The target is a bacterial thioredoxin-like fold domain-containing protein.

Target sequence: MEIKVLGTGCPKCKALEKITREVVEESNLNATISKVEDIVEIMKFNVMTTPALVVDGKVVLKGRVPSNDELKEILTKKVFML

Starting antibody Fv, numbered sequentially along each chain: VH: QVQLVQSGAEVKKPGSSVKVSCKASGGISSESIFSWVRQAPGQGLEWMGWIFPLNRLTNYAQKFQGRVIITADESSNTAYMELNSLKSEDTAVYYCAKHKVYGGSDSDSPPDFAMDIWGQGTMVTVSS VL: DIVLTQTPLSLPVSLGDQASISCRSSQSLKGSYFSNPLHWYLQKPGQSPKLLIYKVSNRASGVPDRFSGSGSGTDFTLKISRVEAEDLGVYFCSQIDHAFRITFGAGTKLELK

In silico complex, binder last:
């Protein structure tokens, strides 16, 4: 599982990265987590708001930081919410 | 050298539409982003929107949402701005501009979405 | 939208004077997606706008070193150490926000006394 956090380094972006690492660890997911901060690279995902989360090349959430339980459901059920 | 060449002046009636073109030449990156900016006579600059031609992603100023359509033809390096339901207050010079992309090995402080290359402008006159 | 307020709206000068133009944003530009996303443009009479200063303090290619930019947060300044005739025109500040939208200040006309 490849997870990318699209973001600016803003407080919400840092919070999304933190909760994503926590959920991946808590759920024992075999995932790699990386950040994308370059605006052109972010735009290649067809995203105009940050933070955003990309799982295996698909945008699964944008413009918010989910709860731990919500993110766990997204990552374990692979629910894509654009 | 990068150049932006716009289509010629237009005279339009209220309620009609206008479509202005902006052709880029001189080594344009496929990852270039283009804005449209207008200026009414004797007035300041007003940003209308931008397009990322690679995936046709667009962003519009709230004032123009629902009236402006920005498109691009990547094969011809041409961007378009269409403004619908024209009113007399839409009389202006319409500029296209290219956003600066980060250079490879240059600059300790890369540009941050500044508009570094501008077209010559297209006068659109809306009169009854 | 973030409002940029420029002062003065008109700045009469003599050639050789120092000039100072202010741009104030309605919200802090600190901690936004874009690092220091405040830019300055010059529009000379009858011409398209031209990028002058980007990211607060960086001169665009070909811009003389008599132009300098400074500021942070909500308060930004463009200075010209010795005004030349070619510097006359309208100066605009601009910014880009967290939703990737752009606004301009109303402009400052630099003109001869």
């Amino acid at each position: 599982m490849e997870i990318k956090v699209l973001g600016t380094g803003c407080p919400k972006c840092k919070a999304l990265e933190k909760i994503t690492r926590e959920v991946v660890e808590e759920s024992n997911l075999n995932a790699t987590i990386s950040k994308v901060e370059d605006i052109v690279e972010i735009m290649k995902f067809n995203v105009m708001t940050t933070p955003a989360l990309v799982v295996d090349g698909k945008v699964v959430l944008k413009g918010r930081v989910p709860s731990n339980d919500e993110l766990k459901e997204i990552l374990t059920k692979k629910v894509f919410m654009l | 050298q990068v150049q932006l060449v716009q289509s010629g002046a237009e005279v339009k009636k209220p309620g009609s539409s206008v479509k202005v073109s902006c052709k880029a030449s001189g080594g344009i990156s496929s990852e270039s982003i283009f804005s449209w900016v207008r200026q009414a006579p004797g007035q300041g600059l007003e940003w209308m929107g931008w397009i990322f031609p690679l995936n046709r992603l667009t962003n519009y100023a709230q004032k123009f949402q629902g009236r402006v359509i920005i498109t691009a033809d990547e094969s011809s390096n041409t961007a378009y701005m269409e403004l619908n339901s024209l009113k007399s207050e839409d009389t202006a010079v319409y500029y296209c501009a290219k956003h600066k992309v980060y250079g490879g090995s240059d600059s300790d402080s890369p540009p941050d979405f500044a508009m570094d290359i501008w077209g010559q402008g297209t006068m659109v006159t809306v009169s009854s | 939208d973030i409002v940029l307020t420029q002062t003065p709206l008109s700045l009469p000068v003599s050639l050789g004077d120092q000039a100072s133009i202010s741009c104030r944003s309605s919200q802090s530009l600190k901690g936004s997606y874009f690092s220091n996303p405040l830019h300055w443009y010059l529009q000379k009479p009858g011409q398209s706008p031209k990028l002058l200063i980007y990211k607060v303090s960086n001169r665009a290619s070909g811009v003389p070193d008599r132009f300098s930019g400074s500021g942070s947060g909500t308060d930004f300044t463009l200075k010209i150490s010795r005004v030349e005739a070619e510097d006359l025109g309208v100066y605009f500040c601009s910014q880009i926000d967290h939703a990737f939208r752009i606004t301009f200040g109303a402009g400052t006309k630099l003109e001869l006394k």

Every structure and outcome here reflects a computed view of the interface, not a laboratory measurement.

Introducing heavy-chain E31R into the binder raises its predicted affinity for the target. In CDR-H1, the original glutamate forms a salt bridge with target Lys44 but sits close to the like charge of Glu41. Arginine gives up that bridge, pairs with target Asp38 and Glu41, and stays against Val40, while heavy-chain Val101 gains contact with target Ile39. A positive charge seems to suit this acidic patch, and the design becomes the baseline.

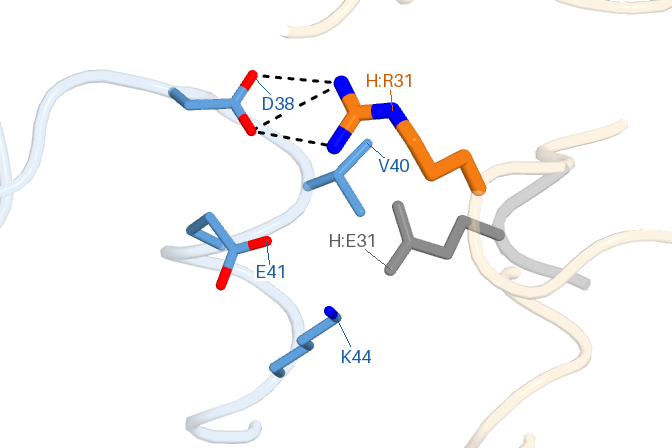
Heavy-chain E31R near target Asp38, Val40, Glu41 and Lys44, with the old side chain gray, the new one orange and target residues blue. Each close-up shows one of several predicted models, with close polar atoms joined by dashes; only those that persist from model to model count as bonds in the text.

The variant with heavy-chain W50Y and light-chain F100S is expected to bind far less avidly than the baseline. Tryptophan in CDR-H2 and phenylalanine in CDR-L3 both lie against target Met43 and Met48, and the phenylalanine also reaches Ile39. The variant cannot be placed reliably on the target. Shrinking both side chains plausibly uncovers this hydrophobic patch, though their effects cannot be separated.

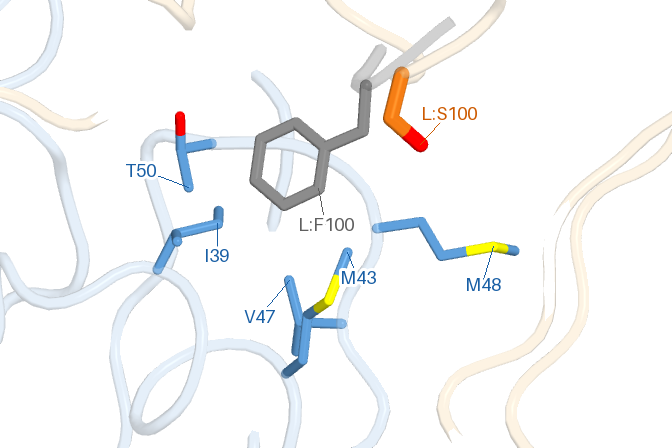
Light-chain F100S beside target Ile39, Met43, Val47, Met48 and Thr50.

For the heavy-chain I33V and F52W variant, the interface is predicted to bind far worse. In the baseline, Ile33 of CDR-H1 meets target Met43, and Phe52 of CDR-H2 rests on the target helix at Val40, Met43 and Lys44. No dependable binding mode emerges afterward. Both substitutions preserve hydrophobic character, which suggests that shape matters here too.

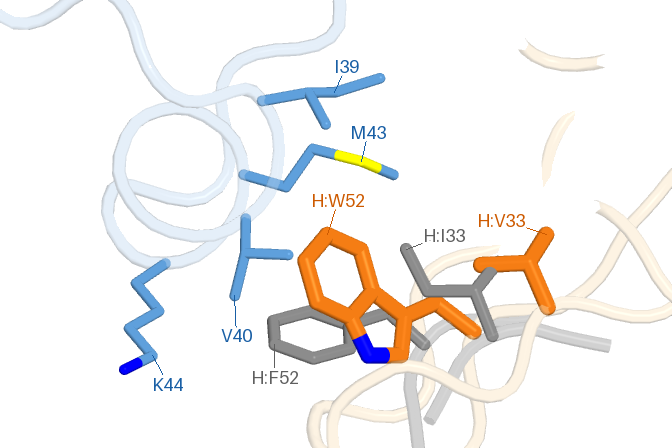
Heavy-chain F52W and I33V with target Ile39, Val40, Met43 and Lys44.

Where heavy-chain L57Y and light-chain S32G are made, the binder's modelled affinity slips. The CDR-H2 leucine touches target Met43, Asn46 and Met48; tyrosine adds Val47 and a hydrogen bond to the Asn46 backbone but leaves Met43. In CDR-L1, glycine remains as peripheral as serine, while neighboring Tyr33 gains a backbone hydrogen bond to target Thr8. The new bonds may not repay the lost methionine contact.

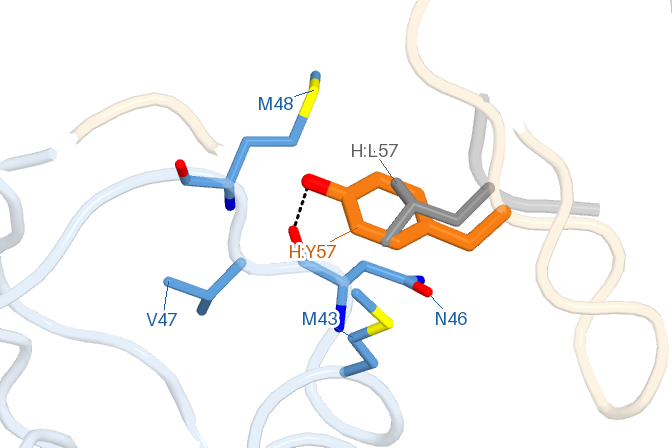
Heavy-chain L57Y among target Met43, Asn46, Val47 and Met48.

Introducing heavy-chain S107P leaves predicted affinity about where it was. This CDR-H3 serine has no consistent contact with the target, and proline only grazes target Glu37. Proline restricts a loop's backbone, but that brings no evident benefit in this design, so the baseline still carries only heavy-chain E31R.

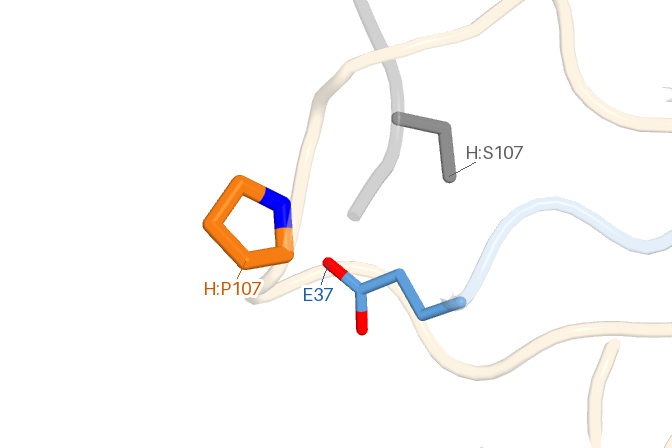
Heavy-chain S107P near target Glu37, with the old binder laid onto the new pose.

The heavy-chain F52Y variant is expected to bind far less avidly than the baseline. Tyrosine adds just a hydroxyl to the ring that sits against target Val40, Met43 and Lys44, yet the prediction no longer settles on a credible complex. As the only substitution, it shows how sensitive this position is. The site may lack either room or a hydrogen-bond partner for the hydroxyl.

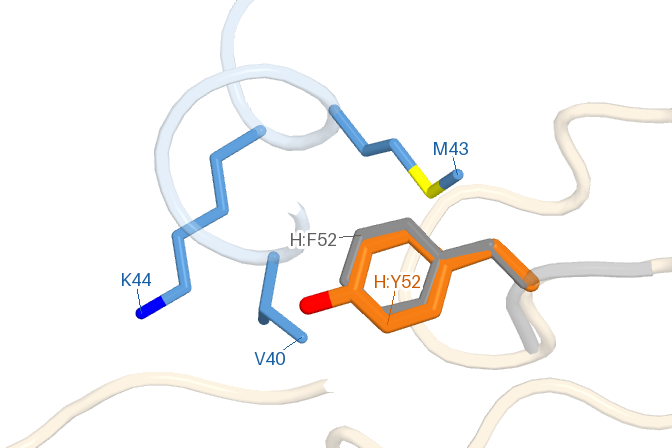
Heavy-chain F52Y with target Val40, Met43 and Lys44, the variant laid onto the earlier design's pose.

For the variant with heavy-chain R31Y and light-chain F100Y, the modelled interface binds far worse. The first substitution removes the charge that pairs with target Asp38 and Glu41, and the second adds a polar group to a ring nestled among target Ile39, Met43 and Met48. Either could be costly, and the resulting complex is too uncertain to show new contacts.

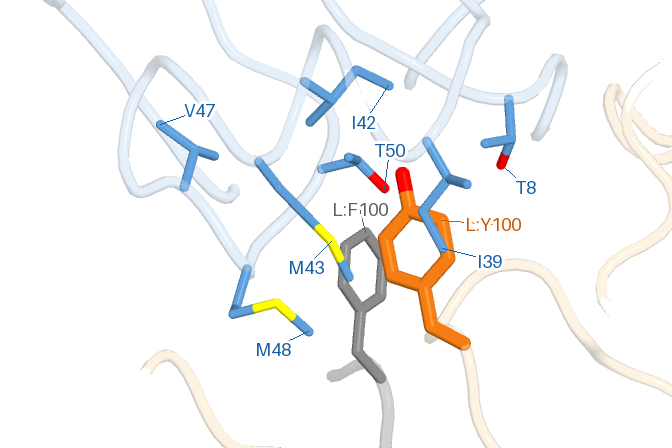
Light-chain F100Y amid target residues including Ile39, Ile42, Met43 and Met48.

Where heavy-chain R31Y and L54M are made, computed affinity falls steeply. The arginine's salt bridges are again forfeited, and a more flexible methionine replaces the CDR-H2 leucine that leans on target Lys44. The binder finds no convincing placement. Two designs with large losses now share R31Y, which casts suspicion on it, although neither tests it alone.

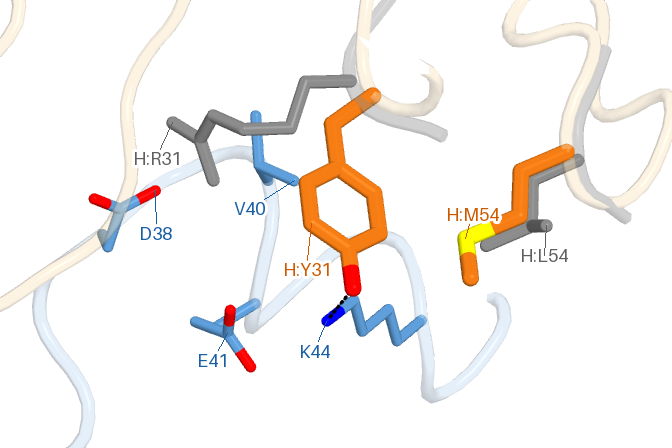
Heavy-chain R31Y and L54M near target Asp38, Val40, Glu41 and Lys44.

Introducing heavy-chain I33L and light-chain Y33F lowers the binder's predicted affinity. Leucine keeps the isoleucine's contact with target Met43. In CDR-L1, phenylalanine still lies against target Gly7, Ile39, Ile42 and Thr50, and adds packing and a backbone hydrogen bond with Thr8. However, the tyrosine's hydrogen bonds to the target backbone at Glu37 and Ile39 disappear. The missing hydroxyl is a plausible cause, though the leucine may contribute.

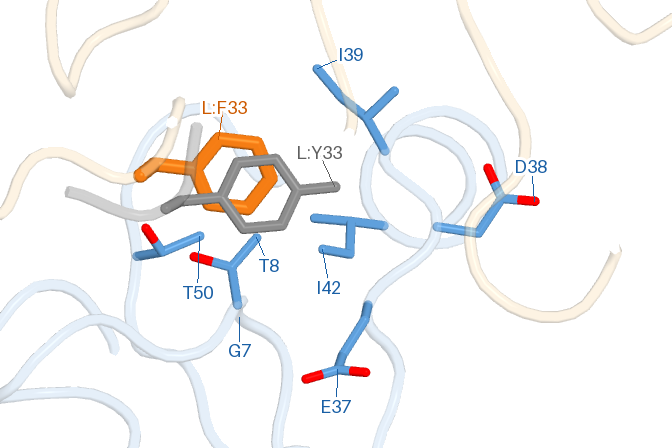
Light-chain Y33F with target residues including Gly7, Thr8, Glu37, Ile39 and Ile42.

The light-chain G31D variant is expected to bind about as well as the baseline. This CDR-L1 glycine skims target Cys10 and Pro11, and aspartate makes firmer contact with Pro11. Meanwhile, light-chain Tyr33 loses both its packing and its hydrogen bond with target Ile39. Gain and loss may cancel, and the substitution is not kept.

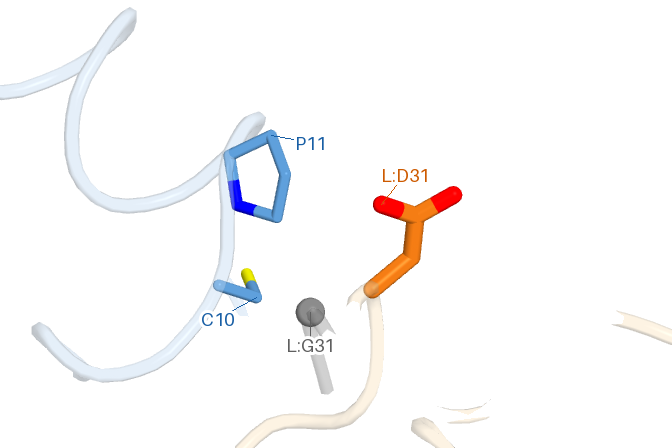
Light-chain G31D beside target Cys10 and Pro11.

For the variant with heavy-chain S107P and light-chain P37N, the interface is predicted to bind better. The new proline only brushes target Thr8 and Gly9, and CDR-L1 position 37 has no lasting target contact before or after. Elsewhere, light-chain Phe100 gains contact with target Thr49. Since S107P alone was neutral, the benefit appears to need P37N, by itself or in combination. Direct contacts explain little, and altered loop shape is one possibility. Both substitutions join the baseline.

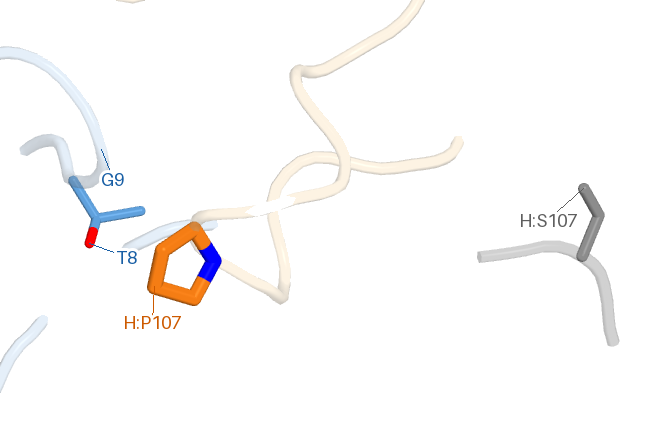
Heavy-chain S107P near target Thr8 and Gly9, with the old binder superimposed on the new pose.

Where heavy-chain P111Y and F113W are made in CDR-H3, modelled affinity drops sharply. Tryptophan retains the phenylalanine's contacts with target Ile39 and Met43. Unlike the proline, which scarcely reaches Ile39, tyrosine presses against target Thr8 and Ile39 and hydrogen-bonds to the backbone of Glu37 and Ile39. But light-chain Tyr33 loses its Gly7 contact and Glu37 bond, and heavy-chain Leu57 leaves target Asn46. The two tyrosines may be competing for one site.

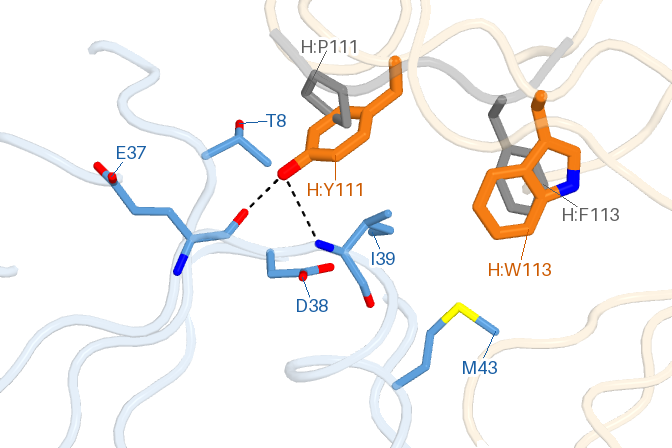
Heavy-chain P111Y and F113W with target Thr8, Glu37, Asp38, Ile39 and Met43.

Introducing heavy-chain L54E and L57F reduces the expected affinity. Glutamate might seem a natural partner for target Lys44, but it makes no stable contact, and the leucine's packing there is lost. Phenylalanine at 57, like the earlier tyrosine, touches target Asn46, Val47 and Met48 while leaving Met43. Light-chain Tyr33 gains packing against target Glu37, apparently too little to offset these losses.

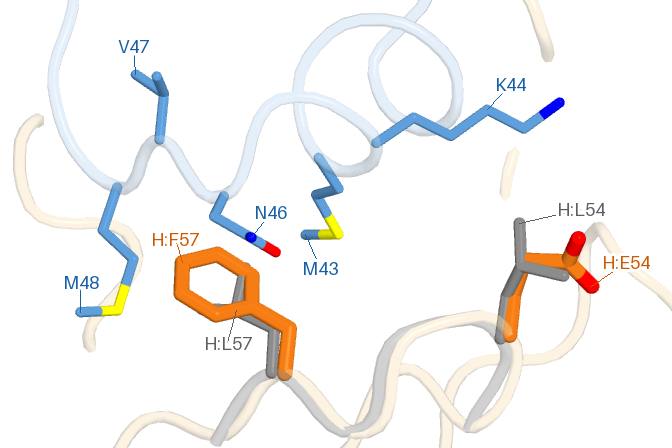
Heavy-chain L57F and L54E near target Met43, Lys44, Asn46, Val47 and Met48.

The heavy-chain G104S and P111S variant is predicted to bind more avidly than the baseline. Both CDR-H3 positions touch the target only lightly before and after, with the serines near Glu37 and Ile39, respectively. The new contacts come from their neighbors: heavy-chain Asp108 forms a salt bridge with target Lys14, and heavy-chain Pro110 settles against target Glu37. The pair may let the loop adopt a better-fitting shape, and both are carried forward.

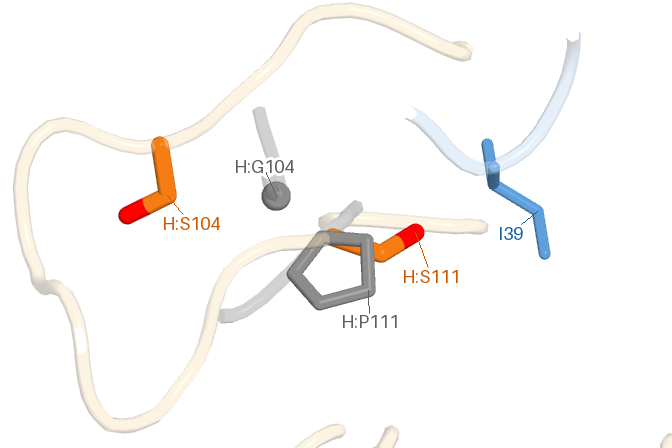
Heavy-chain G104S and P111S near target Ile39, with the old binder laid onto the new pose.

For the heavy-chain F52I and N55G variant, the computed interface binds far worse. Isoleucine replaces the flat ring against target Val40, Met43 and Lys44 with a branched side chain, while glycine removes the CDR-H2 amide that hydrogen-bonds to the Met43 backbone. No trustworthy arrangement of the complex results. This fits a need for phenylalanine at 52, although losing the asparagine could matter too.

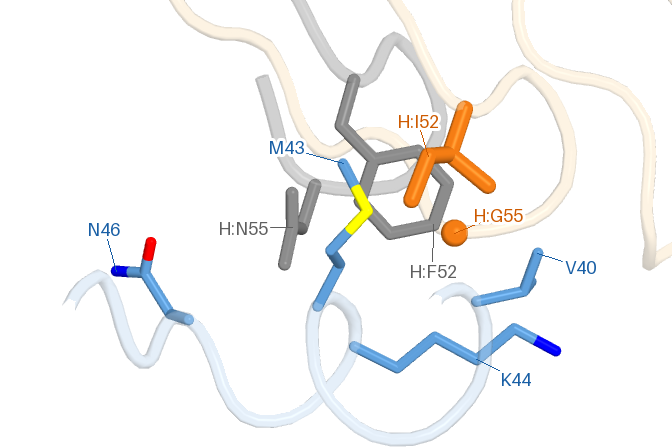
Heavy-chain F52I and N55G with target Val40, Met43, Lys44 and Asn46.

Where light-chain F34I is made, predicted affinity falls a long way. The CDR-L1 phenylalanine covers target Ile39, whereas isoleucine merely grazes Thr8. Heavy-chain Val101 also leaves Ile39, light-chain Tyr33 loses its hydrogen bond to that residue, and the bridge to target Lys14 breaks. Contacts gained elsewhere with target Glu41, Asp38 and Thr8 do not compensate. The ring probably helps organize both chains around Ile39, and the baseline keeps it.

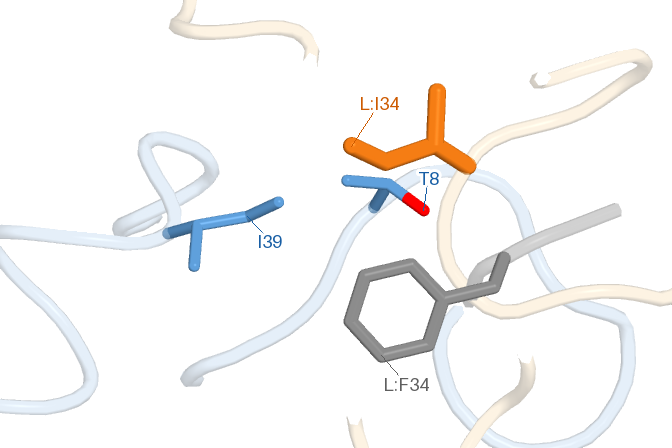
Light-chain F34I beside target Thr8 and Ile39.

The best design overall combines heavy-chain E31R, G104S, S107P and P111S with light-chain P37N. It is predicted to bind far better than the starting antibody, with a confidently modelled interface.

Final sequence: VH: QVQLVQSGAEVKKPGSSVKVSCKASGGISSRSIFSWVRQAPGQGLEWMGWIFPLNRLTNYAQKFQGRVIITADESSNTAYMELNSLKSEDTAVYYCAKHKVYGSSDPDSPSDFAMDIWGQGTMVTVSS VL: DIVLTQTPLSLPVSLGDQASISCRSSQSLKGSYFSNNLHWYLQKPGQSPKLLIYKVSNRASGVPDRFSGSGSGTDFTLKISRVEAEDLGVYFCSQIDHAFRITFGAGTKLELK

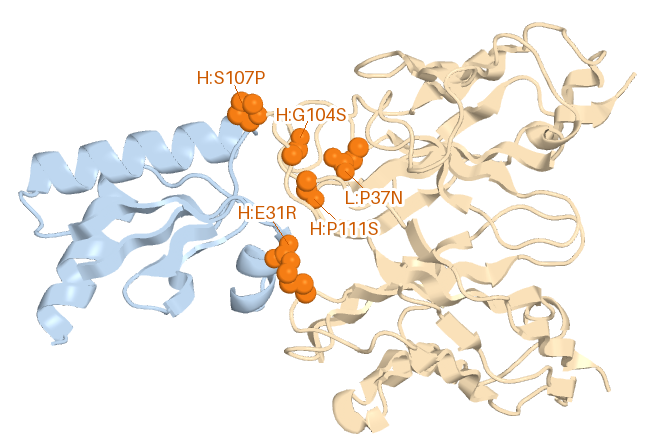
The whole final complex, with the target pale blue, the binder pale orange and side chains that differ from the start as orange spheres.

The predictions favor a closely fitted hydrophobic cover over target Ile39, Val40, Met43 and Met48. It comes from the aromatic rings of heavy-chain Trp50, Phe52 and Phe113 and light-chain Phe34 and Phe100, supported by aliphatic heavy-chain Ile33, Leu57 and Val101, with Leu54 against target Lys44. Single substitutions make the clearest case for phenylalanine at heavy-chain 52 and light-chain 34.

Around that core, the predictions favor heavy-chain Arg31 facing target Asp38 and Glu41, hydrogen bonds from light-chain Tyr33 and heavy-chain Asn55 to the target backbone, and a CDR-H3 that brings Asp108 to target Lys14. They disfavor designs that resize the core rings or add hydroxyls to them, put an aromatic at heavy-chain 57, or crowd light-chain Tyr33. The predicted gains come from matching charge at the rim and adjusting loop residues with little direct contact, while preserving the core.